# Designing a nanobody against a rhodanese domain

The target is a rhodanese domain-containing protein from the Closterium peracerosum-strigosum-littorale complex.

Target sequence: MASFATVPPSEAKTLLEASHTFLDVRTEEEFAKSHVAGAVNVAVMTGDPHKGASEKRSDFLDIVKSKFKPDTPLVVSCGAGRRAAVAATDLVEAGFTKVVSLEGGLKAWKGEGYALVE

Starting nanobody, numbered sequentially along the chain: QVQLQESGGGLVQAGGSLRLSCAASGRTDSIGIMGWFRQAPGTEREFVAAILWSIGLPYYADSVKGRFTISIDKAKNTVYLQMNSLKPEDTAVYYCAALVRPTRYRSQKYWGQGTQVTVSS

The predicted pose of the binder on its target:
Amino acid sequence: MASFATVPPSEAKTLLEASHTFLDVRTEEEFAKSHVAGAVNVAVMTGDPHKGASEKRSDFLDIVKSKFKPDTPLVVSCGAGRRAAVAATDLVEAGFTKVVSLEGGLKAWKGEGYALVE
Amino acid sequence: QVQLQESGGGLVQAGGSLRLSCAASGRTDSIGIMGWFRQAPGTEREFVAAILWSIGLPYYADSVKGRFTISIDKAKNTVYLQMNSLKPEDTAVYYCAALVRPTRYRSQKYWGQGTQVTVSS
Repeated sequence: MASFATVPPSEAKTLLEASHTFLDVRTEEEFAKSHVAGAVNVAVMTGDPHKGASEKRSDFLDIVKSKFKPDTPLVVSCGAGRRAAVAATDLVEAGFTKVVSLEGGLKAWKGEGYALVE
Repeated sequence: QVQLQESGGGLVQAGGSLRLSCAASGRTDSIGIMGWFRQAPGTEREFVAAILWSIGLPYYADSVKGRFTISIDKAKNTVYLQMNSLKPEDTAVYYCAALVRPTRYRSQKYWGQGTQVTVSS
């Protein structure tokens, strides 16, 4: 099945407790300001789309493949969900089989009162 | 409100198989995830397997990969756990769990009462 599901923050939290890895696809700058504890950061775009032009990074898949096996369960997130959808699409097309996206991104995560670290 | 009814537990010899079922009833129109946890005496409840309802995507604890298979029947609001090649260390009370979405961004967790699985050598 070459698709991904989108899950609300509470389900993502449960999946992370059951051994999913949080893949934060925001920029390194955004990640450094705050992120989910234990998240791995691999930017999917060259910059934050809200701050100007950005493009999909050509090395995104190579980096993720160097860190994770295709059957590694991943929760993919960005700030609001758009970059996460781009990343999740690329991952499933490249053969990753256990990809979910965080609905509403870190904005929704924070809105539910879940922790972020610096 | 959601109620979860497990069945299929029992006594089986090592190497044998059992199939657990868990039927969800009540307000089940927005099930997000269903799954199984287990607890042996003197231990914490541990994750066994879960399945994303929308696309049937399964997840397993390392200790059961290759031996257990989780599946769903959406028409019956039922999740199954096929347990093959059972070992004495699989002995535990198995609990069904469901995450049901009353709203778009929130889920509420429900537990069954548990069903005993005993694997003898």

All structures here are computed rather than measured, so every effect on binding is a prediction.

## The CDR2 loop

The first mutant combines Y to S at position 59 in CDR2 with Y to N at position 105 in CDR3. Its predicted complex is about as tight as that of the starting design, which remains the reference, or best design so far. Y59 lies against the target's L15, H20, P73 and K98 and hydrogen-bonds to H20, while Y105 rests on its E103 and A108. The mutant cannot be placed reliably, so what replaces these contacts is unknown.

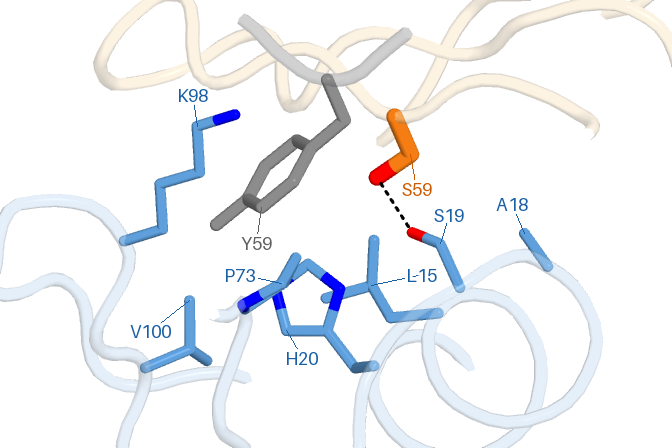
Y to S at position 59 near the target's L15, H20, P73 and K98, with the old side chain gray, the new one orange and target residues blue. These views use one predicted model apiece and draw its polar contacts as dashes; the text follows the consensus of the predictions, so the two can differ.

With P to E at position 58 and Y to S at position 59, the binder is predicted to outperform the reference, and takes its place. P58's backbone hydrogen bond to the target's K98 disappears, and E58 finds no lasting partner. S59 trades the ring's contacts for a hydrogen bond to the target's S19. A small polar residue may suit this loop, though either substitution could account for the gain.

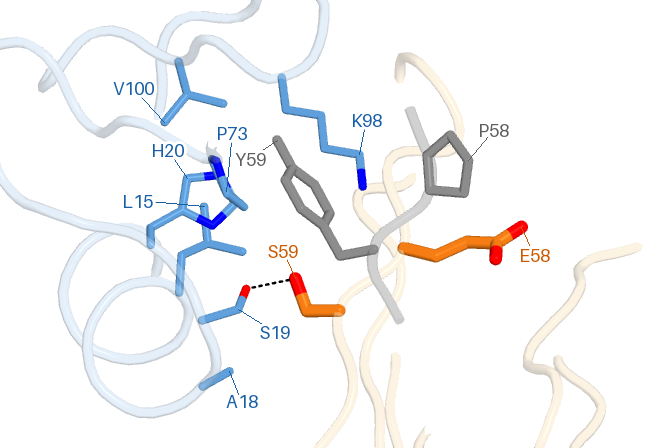
P to E at position 58 and Y to S at position 59, near the target's S19, H20 and K98.

Changing L to S at position 57 is expected to weaken binding. L57 leans on the target's K98, whose long side chain offers a partly nonpolar surface. Serine may cover it less well here, but the mutant's placement is too uncertain to tell.

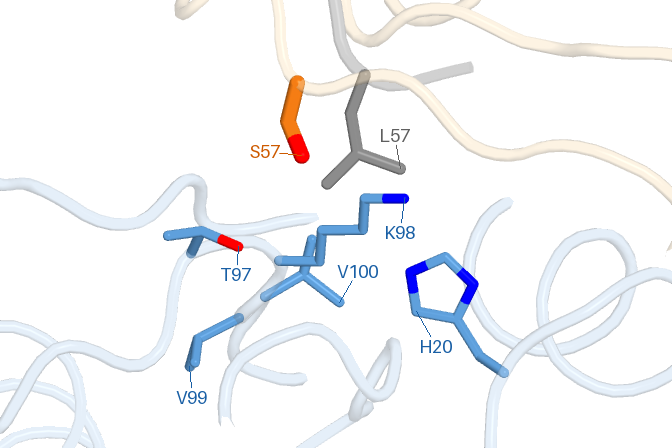
L to S at position 57, beside the target's T97, K98 and V99.

## Around the target's E11

The predicted effect of G to R at position 32, in CDR1, with S to Y at position 59 is strongly detrimental. G32 only grazes the target's E11, and S59 supplies the bond to its S19. Both substitutions add bulk and could cause crowding, although no dependable model shows this.

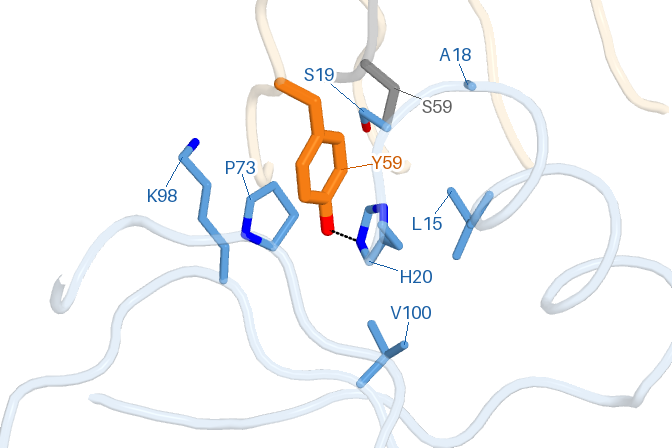
S to Y at position 59, among the target's L15, S19, H20 and P73.

Together, I to L at position 33, R to S at position 101 and S to Y at position 107 greatly destabilize the modeled complex. All three original residues meet the target's E11: I33 touches it and neighboring L15, R101 forms a salt bridge, and S107 hydrogen-bonds to it and to S10. The mutant's arrangement is unresolved, but losing the positive charge opposite E11 is a plausible cost.

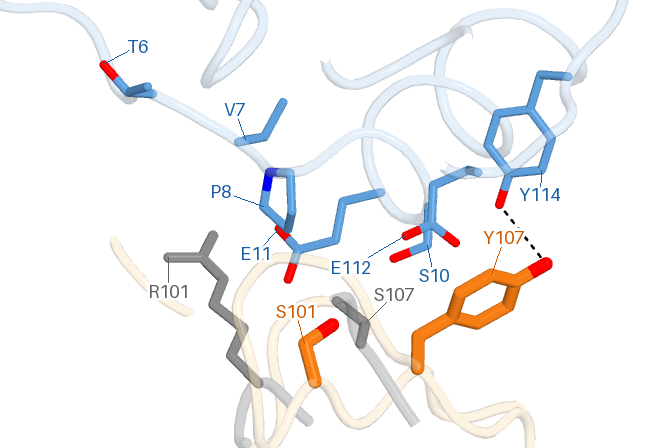
R to S at position 101 and S to Y at position 107, near the target's P8, S10 and E11.

Following L to M at position 99 in CDR3, the complex is predicted to be more stable, and this mutant becomes the reference. Leucine contacts only the target's E11, whereas methionine spans S10, E11 and T14. Its longer, flexible chain probably fits this helix better. Nearby, S107 settles against E11 and loses a hydrogen bond to the target's S10, though its backbone still bonds there. Y105 slips off the target's A108.

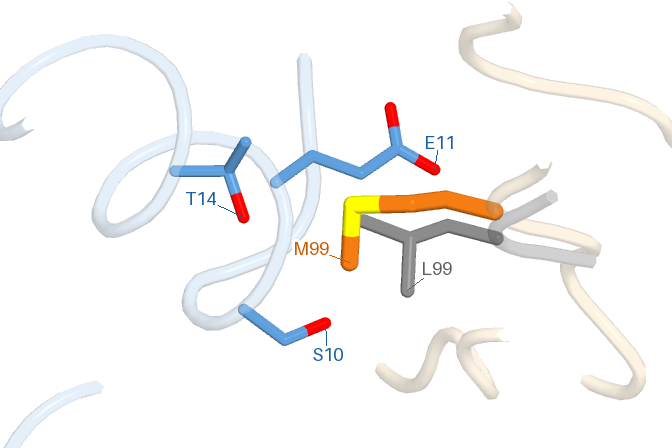
L to M at position 99, against the target's S10, E11 and T14.

The complex carrying I to N at position 33 and I to S at position 55 is likely far looser than the reference. I33 covers the target's E11 and L15, and I55, in CDR2, sits on its A5. The new contacts are unclear, but smaller or more polar side chains would plausibly shield the nonpolar L15 and A5 poorly.

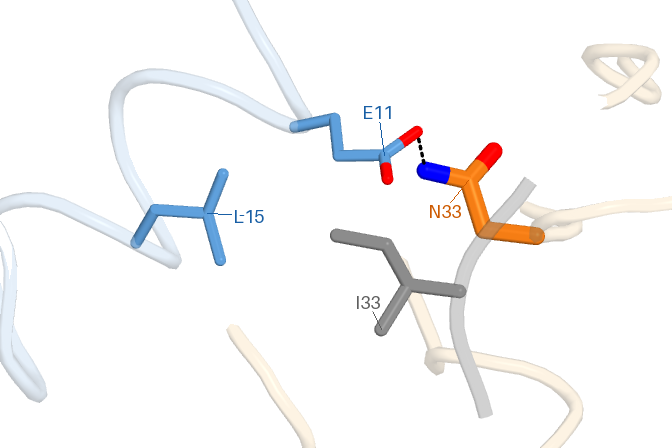
I to N at position 33, next to the target's E11 and L15.

A binder with S to N at position 59, M to L at position 99 and S to W at position 107 falls far short of the reference in the predictions. It undoes the helpful methionine and removes the hydroxyls facing the target's S19 and E11. Tryptophan may also be too large for S107's place against the helix, though the mutant yields no trustworthy structure.

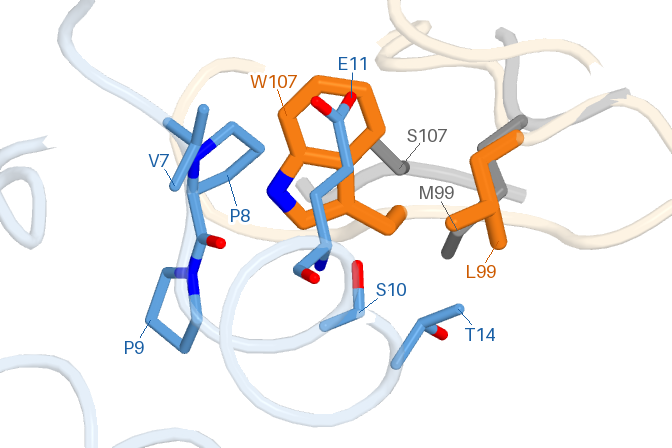
M to L at position 99 and S to W at position 107, overlaid on the earlier design's pose near the target's S10, E11 and T14.

The mutant with G to S at position 32, I to V at position 55 and R to K at position 101 is expected to bind much less strongly. Its position on the target is uncertain. Lysine keeps the charge but lacks the broad, flat group that arginine presents to the target's P8 and E11. Valine also has less reach toward its A5, and serine restricts a flexible glycine backbone, so any of these could matter.

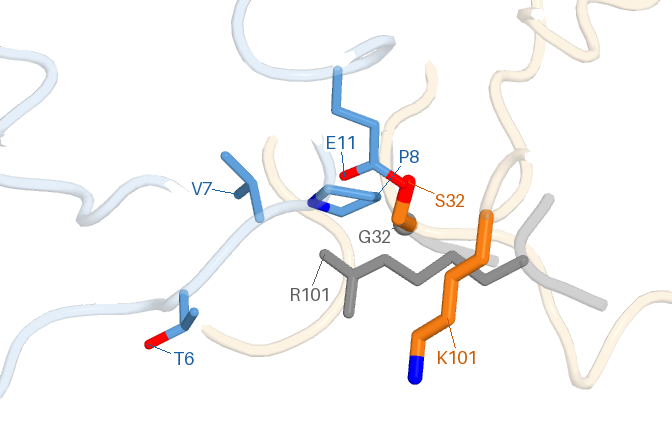
G to S at position 32 and R to K at position 101, overlaid on the earlier design's pose near the target's P8 and E11.

Combining I to E at position 33, R to I at position 104 and Y to F at position 105 has a sharply unfavorable predicted effect. E33 would bring a negative charge beside the target's E11. I104 cannot keep R104's salt bridge to the target's E103, which Y105 also touches. Poorer charge matching is a reasonable inference, without a reliable structure to confirm it.

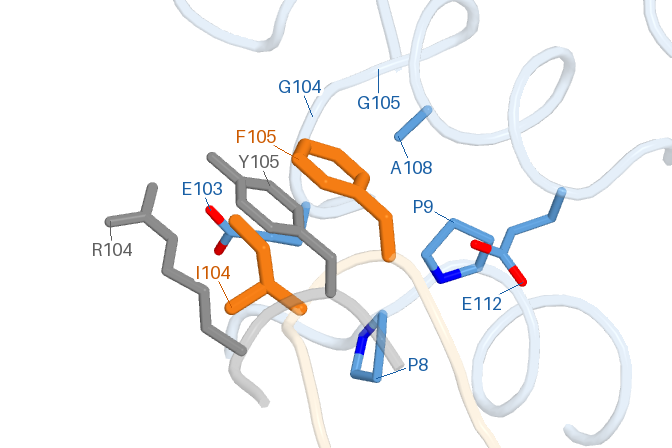
R to I at position 104 and Y to F at position 105, overlaid on the earlier design's pose near the target's E103 and A108.

## Across CDR2 and CDR3

Introducing L to V at position 52, L to S at position 57 and P to V at position 102 greatly stabilizes the modeled complex, making this the new reference. L52 touches the target's A5 and V7, while V52 meets V100 instead. S57 stays against the target's K98, and neither residue at position 102 makes a consistent contact.

Elsewhere, the binder's I55 gains the target's F4, framework residue F47 reaches S19, and E58's backbone bonds to K98. Smaller side chains may let CDR2 seat more closely. S57 was unfavorable alone, so its effect may depend on these companions, and no single substitution can take the credit.

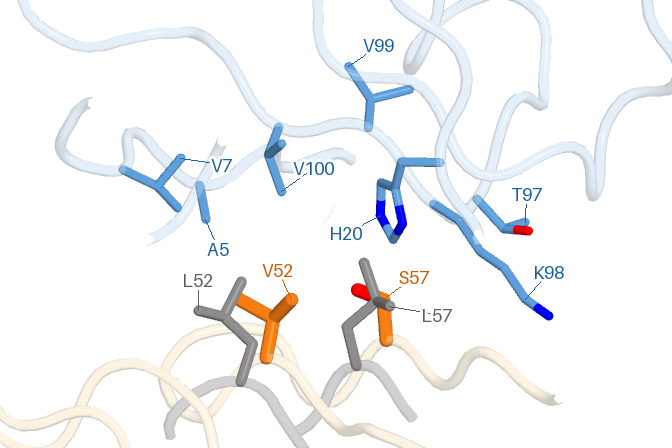
L to V at position 52 and L to S at position 57, near the target's A5, V7, K98 and V100.

Following G to N at position 32, S to M at position 59 and R to V at position 101, the predicted complex is far less stable. In the reference, S59 bonds to the target's S19 and touches P73. R101 bonds to the target's T6 backbone while engaging P8 and E11. The mutant has no well-defined placement, but neither methionine nor valine can reproduce those polar interactions.

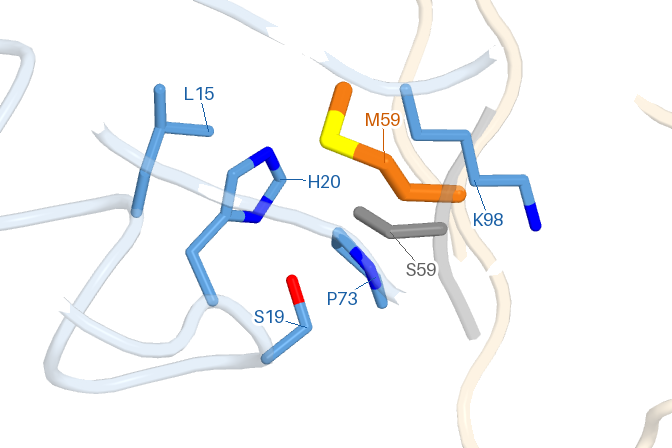
S to M at position 59, near the target's S19, H20 and P73.

## The CDR3 loop

With R to S at position 104 and S to Q at position 107, the complex is likely much looser. Serine gives up the salt bridge to the target's E103. Glutamine can hydrogen-bond, but may be too long for S107's close approach to the target's S10 and E11. The new geometry remains uncertain.

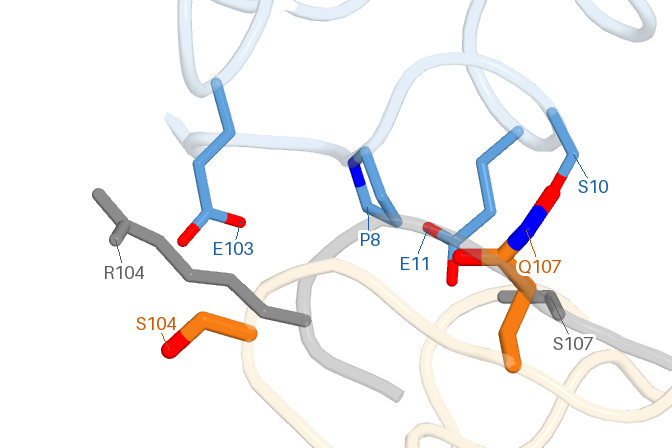
R to S at position 104 and S to Q at position 107, near the target's S10, E11 and E103.

The binder bearing Y to L at position 105 is predicted to perform about like the reference, which is kept. Leucine retains the contacts with the target's P9, E103 and A108, losing only E112. This suggests that nonpolar bulk is enough here, without an aromatic ring.

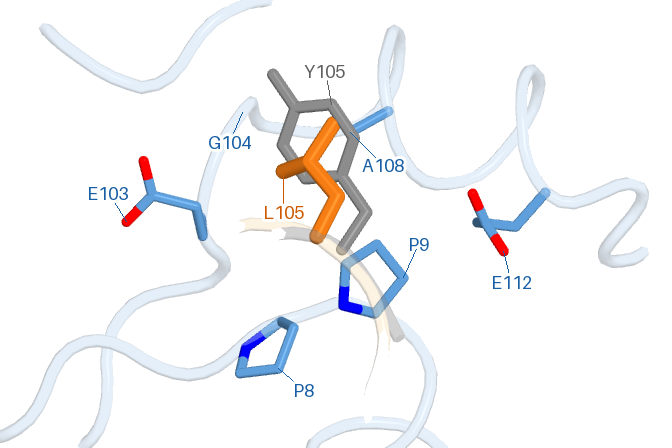
Y to L at position 105, among the target's P9, E103, A108 and E112.

With M to T at position 99 and R to L at position 106, computed binding is weaker. T99 gains a hydrogen bond to the target's E11 but no longer covers S10 or T14. L106 merely brushes the target's E112, where arginine formed a salt bridge, and Y105 loses E112 too. The new bond apparently cannot offset these losses.

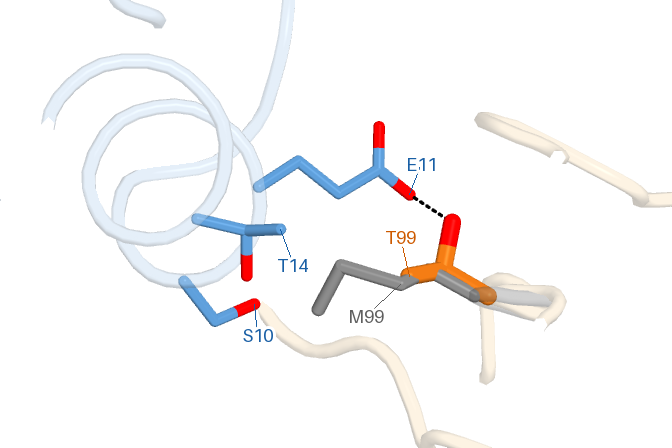
M to T at position 99, facing the target's S10, E11 and T14.

The modeled effect of S to L at position 57 with R to S at position 104 is detrimental. L57 still meets the target's K98, but the binder's F47, V52 and S59 lose contact with S19, V100 and P73, respectively, suggesting a shift in seating. S104 hardly reaches the target's E103. The drop is milder than when S104 came with Q107, hinting that glutamine contributed to that larger loss.

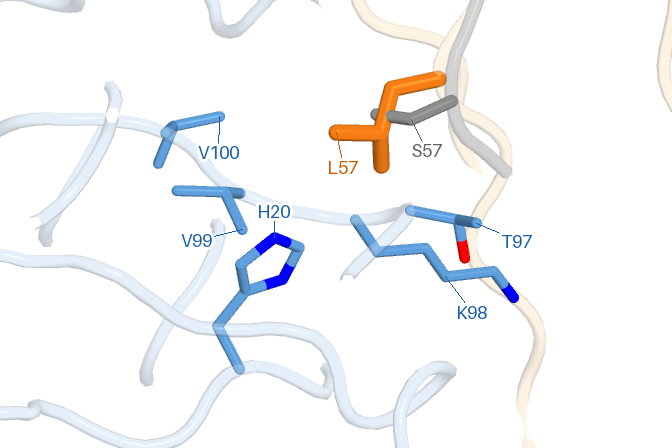
S to L at position 57, beside the target's K98 and V100.

## The whole interface

The best design carries V52, S57, E58, S59, M99 and V102. It is predicted to bind far better than the start, with a confidently modeled interface.

Final sequence: QVQLQESGGGLVQAGGSLRLSCAASGRTDSIGIMGWFRQAPGTEREFVAAIVWSIGSESYADSVKGRFTISIDKAKNTVYLQMNSLKPEDTAVYYCAAMVRVTRYRSQKYWGQGTQVTVSS

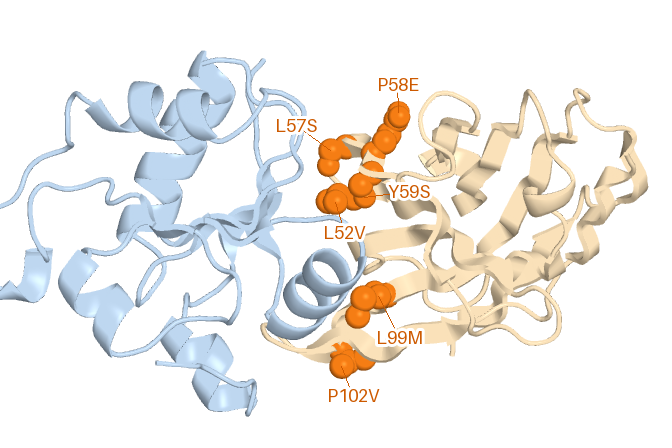
The final complex, with the target pale blue, the binder pale orange and side chains that differ from the start as orange spheres.

The predictions favor a binder built around the target's E11, with R101 supplying charge, a small S107 hydrogen-bonding and M99 lying along the helix. R104 and R106 pair with the target's E103 and E112, while position 105 accepts tyrosine or leucine. Nonpolar I33, V52 and I55 cover the target's L15, V100 and F4 with A5, respectively. A compact CDR2 fits along the target's K98, with S59 bonding to its S19.

The predictions disfavor removing those arginines, enlarging G32, S59 or S107, and making positions 33 or 55 polar. These warnings come from combined substitutions, so each is less certain individually than the preference for methionine over leucine at position 99.